Designing a minibinder against the flagellar protein FliT

The target was FliT, a flagellar protein from Rhodanobacter sp. The binding site lay almost entirely on its helices, where nonpolar side chains were mixed with polar and charged ones.

Target sequence, possibly one domain of the protein: MSDSGPPDLDRAVQLIGQMLDAARVGDWPRVTSLQPECDALLRRRYPAGESTRQVLLALQAQHRNLSELVAQARDGIARELARHAQTHRALSAYLDSSGAR

Starting binder, 66 residues: FGSGLTKELTLAMAEAAEEAVPDDPELYERARRIREALERGEGDIKDLLEEAQRLRREIKEKLSAS

The binder met the target mainly through its N-terminal loop and helices 1 and 3. Each mutant carried one substitution made in the best design so far. All structures and outcomes here were computed rather than measured, so they are plausible but untested predictions.

1. What L9M did, basically, was reduce predicted binding. Binder Leu9, in helix 1, had rested against target Trp28, Ala73, Arg74 and Ile77. With methionine, the complex could not be modelled reliably. A longer, more flexible chain may have suited this spot less well than branched leucine.

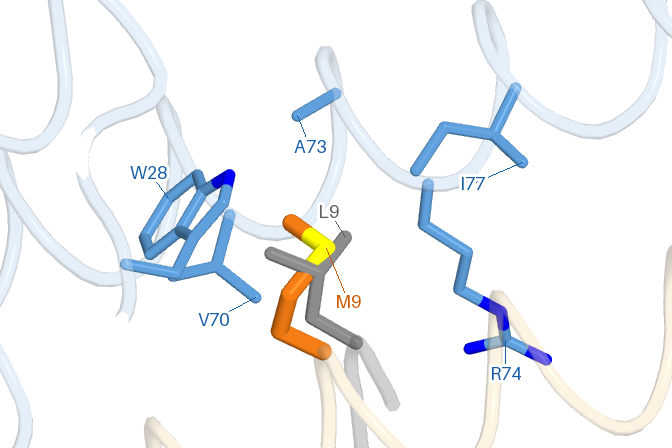
L9M with target Trp28, Val70, Ala73, Arg74 and Ile77, showing the old side chain in gray, the new in orange and target residues in blue. Each close-up shows one of several predicted models, with close polar atoms joined by dashes; only those that persist from model to model count as bonds in the text.

2. Of the starting design and the F1S mutant, the better predicted binder was the mutant. Phe1, at the binder's N-terminus, had touched target Leu42 and His63. Serine made no lasting contact, but the backbone of binder Ser3 gained a hydrogen bond to target Asp39. Removing the ring perhaps let the loop settle differently. F1S was carried forward.

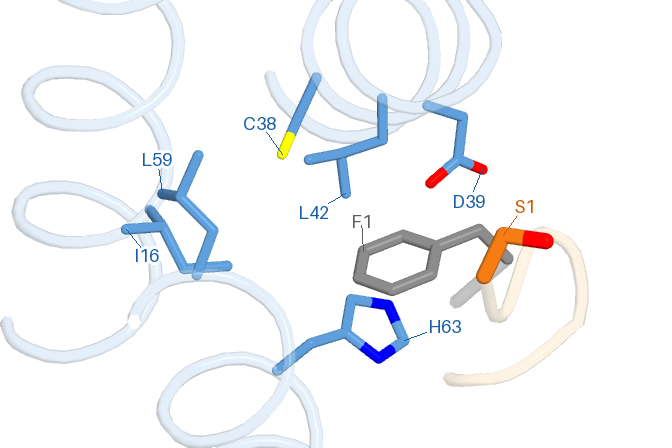
F1S with target residues including Asp39, Leu42 and His63.

3. Against the best design so far, L49F likely lost on binding. Binder Leu49, in helix 3, had lain against target Trp28 and Pro29, and phenylalanine reached Thr32 as well. However, the binder's loop lost backbone hydrogen bonds to target Gln35 and Asp39, and binder Thr6 switched its hydrogen bond from Thr32 to Gln35. The larger ring may have shifted the binder.

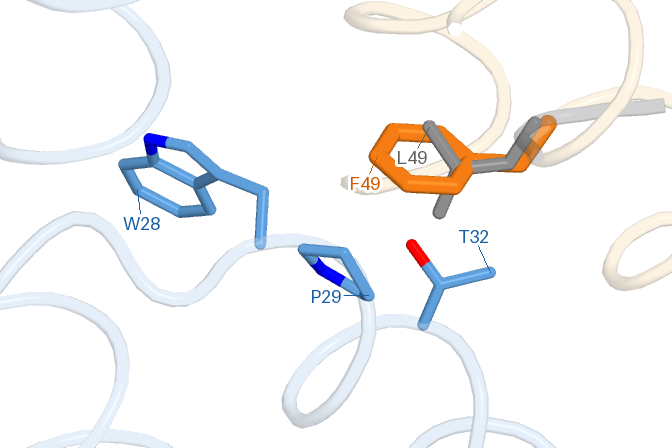
L49F with target Trp28, Pro29 and Thr32.

4. The L9M mutant, now made alongside F1S, greatly underperformed the best design so far in predicted binding. Leucine's contacts with target Trp28, Ala73, Arg74 and Ile77 again gave way to an uncertain placement. Being hydrophobic was apparently not enough here.

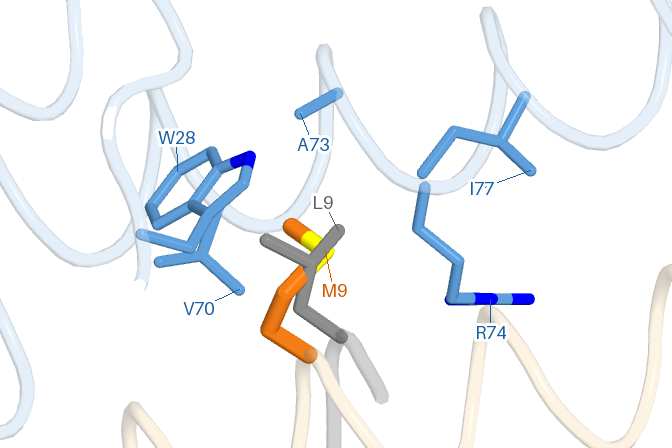
L9M with target Trp28, Val70, Ala73, Arg74 and Ile77.

5. Following I45L, predicted affinity increased relative to the best design so far. Both side chains, in binder helix 3, touched target Thr32. Binder Leu5 gained a backbone hydrogen bond to target Gln35 and Thr6 reached target Trp28, while the backbone bonds from binder Gly2 and Ser3 disappeared. Moving the side chain's branch point may have seated the binder better. I45L was kept.

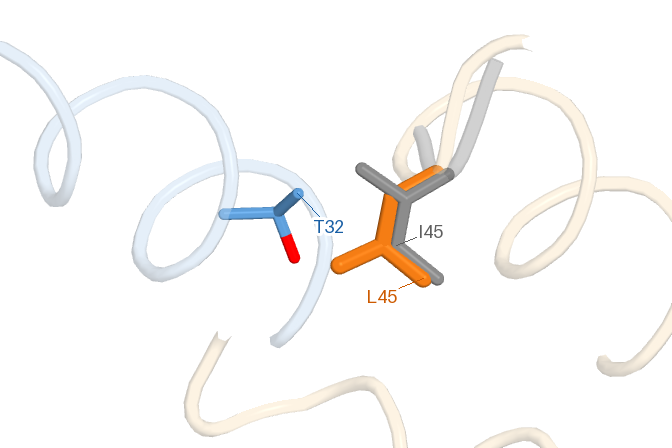
I45L with target Thr32.

6. Following T6I, modelled binding was reduced. Binder Thr6, in helix 1, had touched target Trp28 and Val31 and hydrogen-bonded to Thr32. Isoleucine touched all three but had no hydroxyl for that bond, and binder Leu5 lost its hold on target Gln35. The position seemed to need a small polar group.

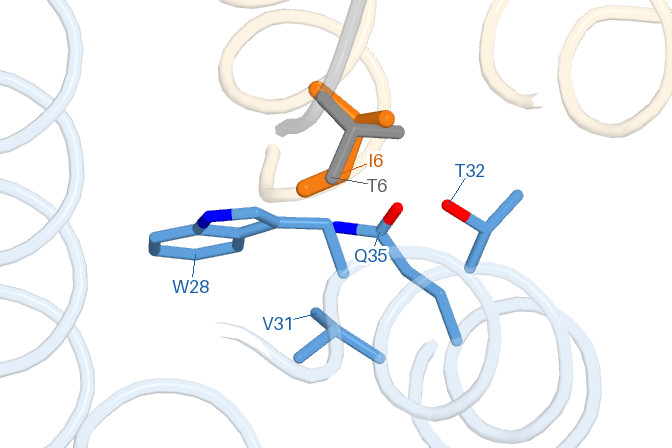
T6I with target Trp28, Val31, Thr32 and Gln35.

7. What L63Q did was weaken the predicted binding. Binder Leu63, late in helix 3, had covered target His84, Ala85 and His88, with a backbone hydrogen bond to His88. Glutamine kept only the His84 contact. Its polar amide was probably a poorer cover for the rings and the alanine methyl.

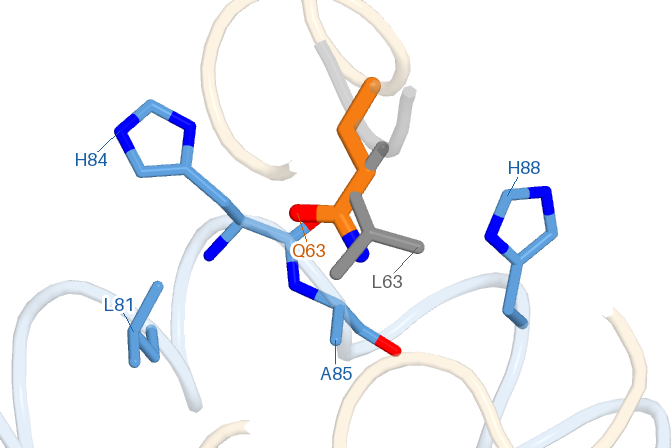
L63Q with target Leu81, His84, Ala85 and His88.

8. Between the L5H mutant and the best design so far, the latter was by far the better predicted binder. Leu5, in the binder's loop, had nestled against target Gln35, His63 and Leu66, its backbone bonded to Gln35. Histidine left no dependable binding arrangement, suggesting that a polar ring could not replace leucine's nonpolar bulk.

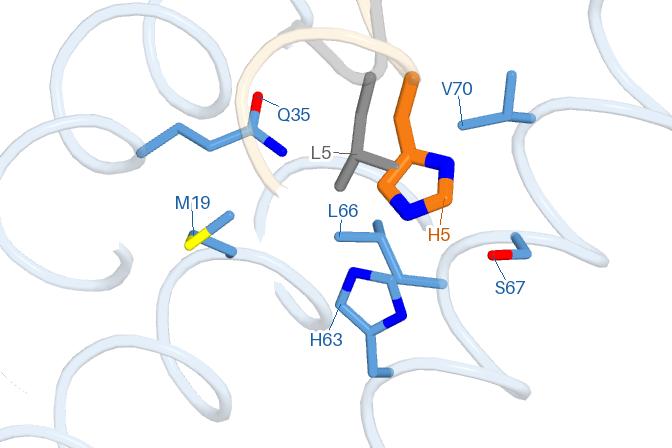
L5H with target residues including Gln35, His63 and Leu66.

9. Against the best design so far, S64T likely tied on binding. Ser64, near the end of binder helix 3, had only grazed target His84. Threonine made fuller contact, as did binder Lys60, while binder Lys46 lost target Thr32. The extra contact at this edge brought no evident benefit, and serine stayed.

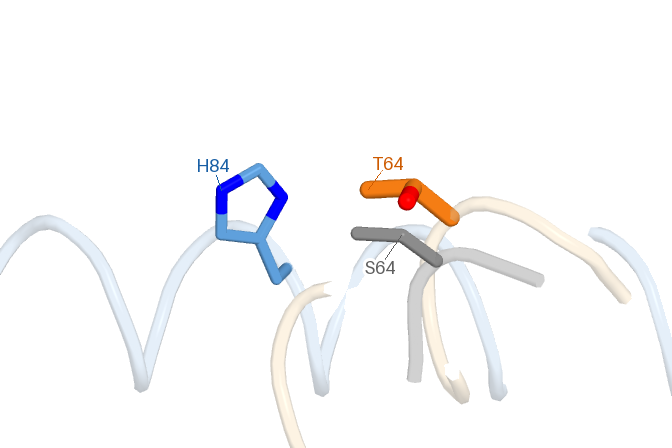
S64T with target His84.

10. The L49A mutant's predicted binding fell far short of the best design so far. Alanine gave up leucine's contacts with target Trp28 and Pro29 and touched only Thr32. Binder Leu5 and Thr6 also lost target Gln35 and Trp28, respectively. Taken with L49F, this suggested a space sized for leucine.

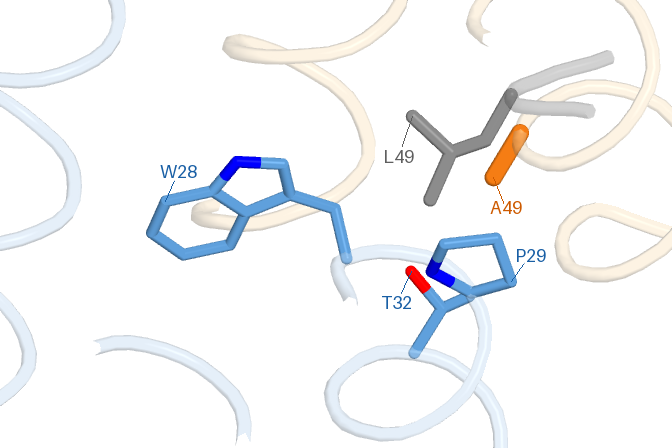
L49A with target Trp28, Pro29 and Thr32.

11. With L5S, computed affinity decreased sharply. Serine merely brushed target Gln35 and Val70, losing leucine's backbone hydrogen bond and its contacts with His63 and Leu66. Binder Thr6, Leu9 and Lys46 lost contacts too. A small polar side chain probably left this surface uncovered and loosened the surrounding interface.

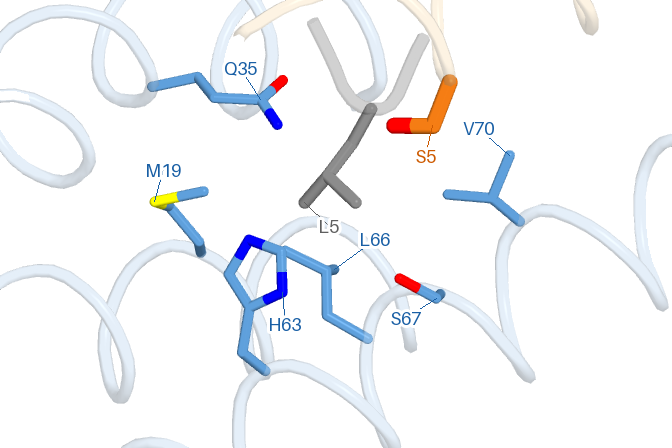
L5S with target residues including Gln35, His63, Leu66 and Val70.

12. Following L9W, predicted binding was greatly reduced. Where leucine had fitted among target Trp28, Ala73, Arg74 and Ile77, tryptophan yielded no trustworthy model of the complex. As with methionine, the likely difficulty was shape, here compounded by a much larger side chain.

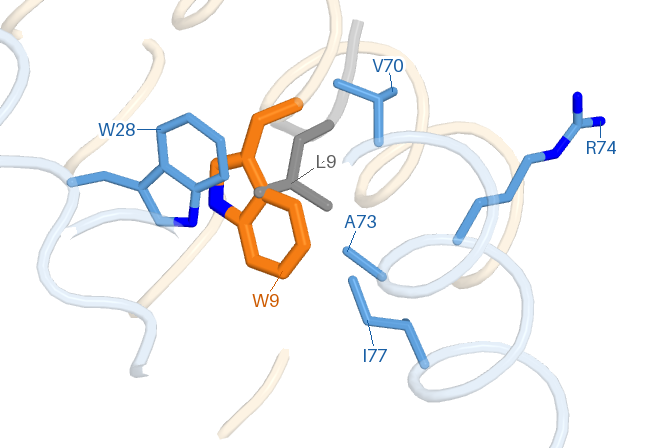
L9W with target Trp28, Val70, Ala73, Arg74 and Ile77.

13. What L49F did, now in the design carrying I45L, was cut predicted binding severely. Phenylalanine again added target Thr32 to Trp28 and Pro29. Despite some new contacts nearby, binder Leu5 lost target Gln35 and Thr6 lost target Trp28. The ring seemed to gain its extra reach at the expense of the fit elsewhere.

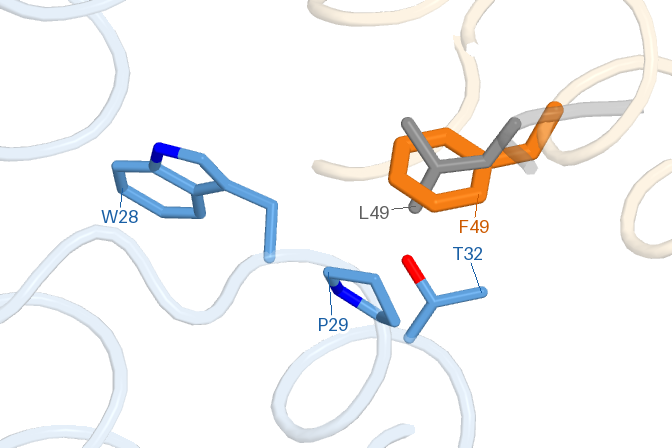
L49F with target Trp28, Pro29 and Thr32.

14. Of the best design so far and the T6H mutant, the former was expected to bind much better. Threonine had fitted beside target Trp28 and Val31 while hydrogen-bonding to Thr32. With histidine, the binder's position could not be established. Together with T6I, this suggested that both small size and a well-placed hydroxyl mattered.

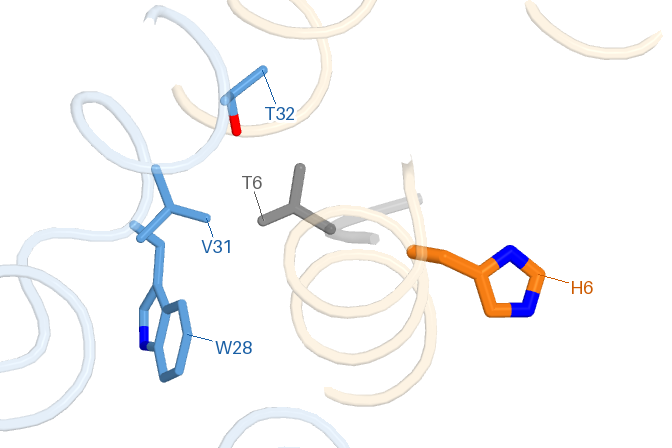
T6H laid onto the earlier design's pose, with target Trp28, Val31 and Thr32.

15. K60F likely drew level with the best design so far on binding. Binder Lys60, in helix 3, had lain against target Glu80 and formed a salt bridge with it. Phenylalanine kept the contact without the charge pair, and binder Leu63 lost target Ala85. This salt bridge appeared dispensable, although lysine was retained.

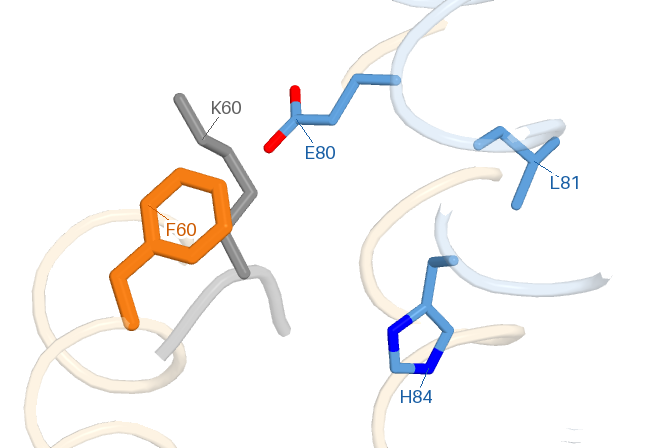
K60F with target Glu80, Leu81 and His84.

16. In predicted binding, the L5T mutant trailed the best design so far by a wide margin. Threonine touched only target Val70, abandoning Gln35, His63 and Leu66, and binder Thr6, Lys46 and Leu63 each lost a contact. Like histidine and serine, it presumably lacked leucine's combination of reach and nonpolar surface.

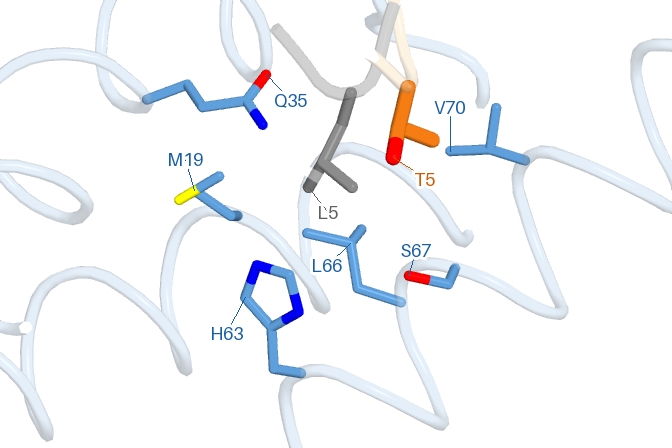
L5T with target residues including Gln35, His63, Leu66 and Val70.

17. Predicted affinity decreased following E50A. Binder Glu50, in helix 3, had leaned on target Pro29, whereas alanine made no consistent contact. Binder Gln53 also lost Pro29, and Leu5 lost its hydrogen bond to target Gln35. Since proline carries no charge, glutamate had probably contributed through its length.

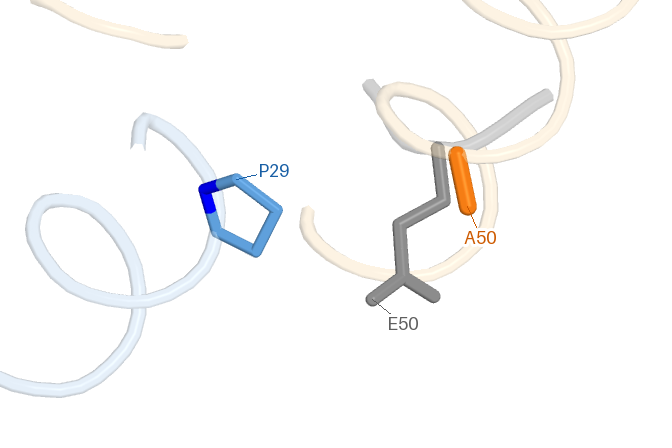
E50A with target Pro29.

18. Following K46E, modelled binding was weaker. Binder Lys46, in helix 3, had stretched across target Pro29 and Thr32 to hydrogen-bond with Ser33. Glutamate retained only Pro29. It was shorter and lacked lysine's hydrogen-bond donor, but the effects of reach and reversed charge could not be separated.

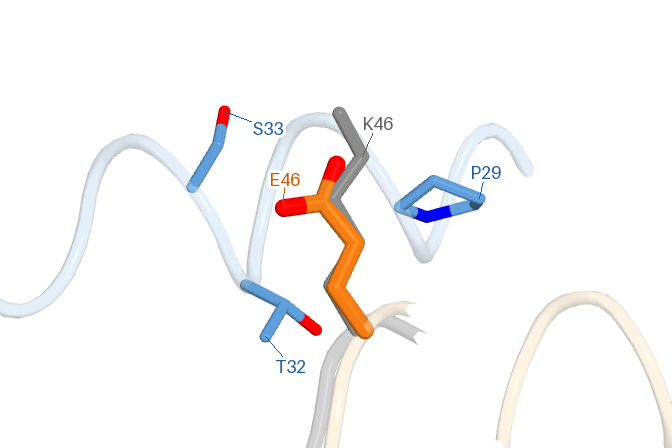
K46E with target Pro29, Thr32 and Ser33.

19. What A12G did, basically, was boost predicted binding. Binder Ala12, in helix 1, had sat against target Arg74, which glycine only skimmed. Binder Leu9 lost target Ile77, and Lys46 lost target Thr32. These contact changes did not explain the gain. A12G was kept.

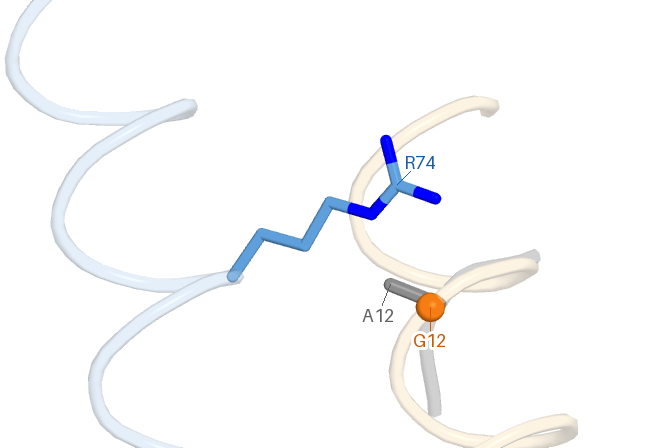
A12G with target Arg74.

The best design overall combined F1S, I45L and A12G. It was predicted to bind far better than the starting design, with a confidently modelled interface.

Final binder: SGSGLTKELTLGMAEAAEEAVPDDPELYERARRIREALERGEGDLKDLLEEAQRLRREIKEKLSAS

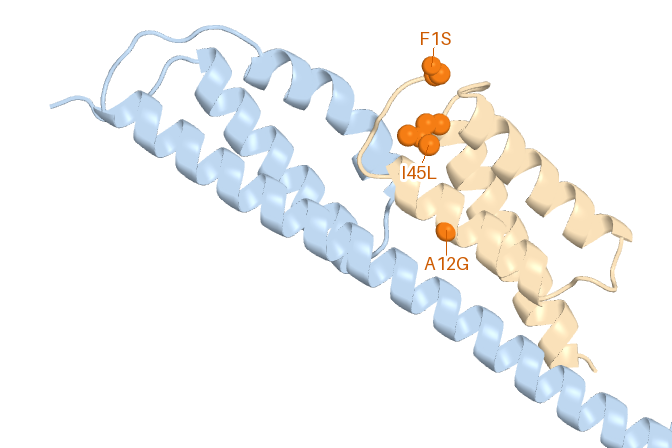
The final complex, with the target in pale blue, the binder in pale orange and side chains differing from the start as orange spheres.

For this target, the predictions favored an interface built on binder leucines: Leu5 against target His63, Leu66 and Val70, Leu9 against Trp28, Ala73 and Arg74, Leu49 against Trp28 and Pro29, and Leu63 against His84, Ala85 and His88. Polar replacements at positions 5 and 63, methionine or tryptophan at 9, and a larger or smaller residue at 49 were all disfavored.

Around these, the predictions favored a small hydroxyl-bearing residue at binder position 6, bonded to target Thr32, over isoleucine or histidine. They preferred lysine to glutamate at 46, where it reached target Ser33, and a side chain longer than alanine at 50, beside target Pro29. Serine at 1, glycine at 12 and leucine at 45 were preferred to the original residues, while 60 and 64 each tolerated the one alternative tried. Adding bulk simply to touch more of the target brought no predicted gain.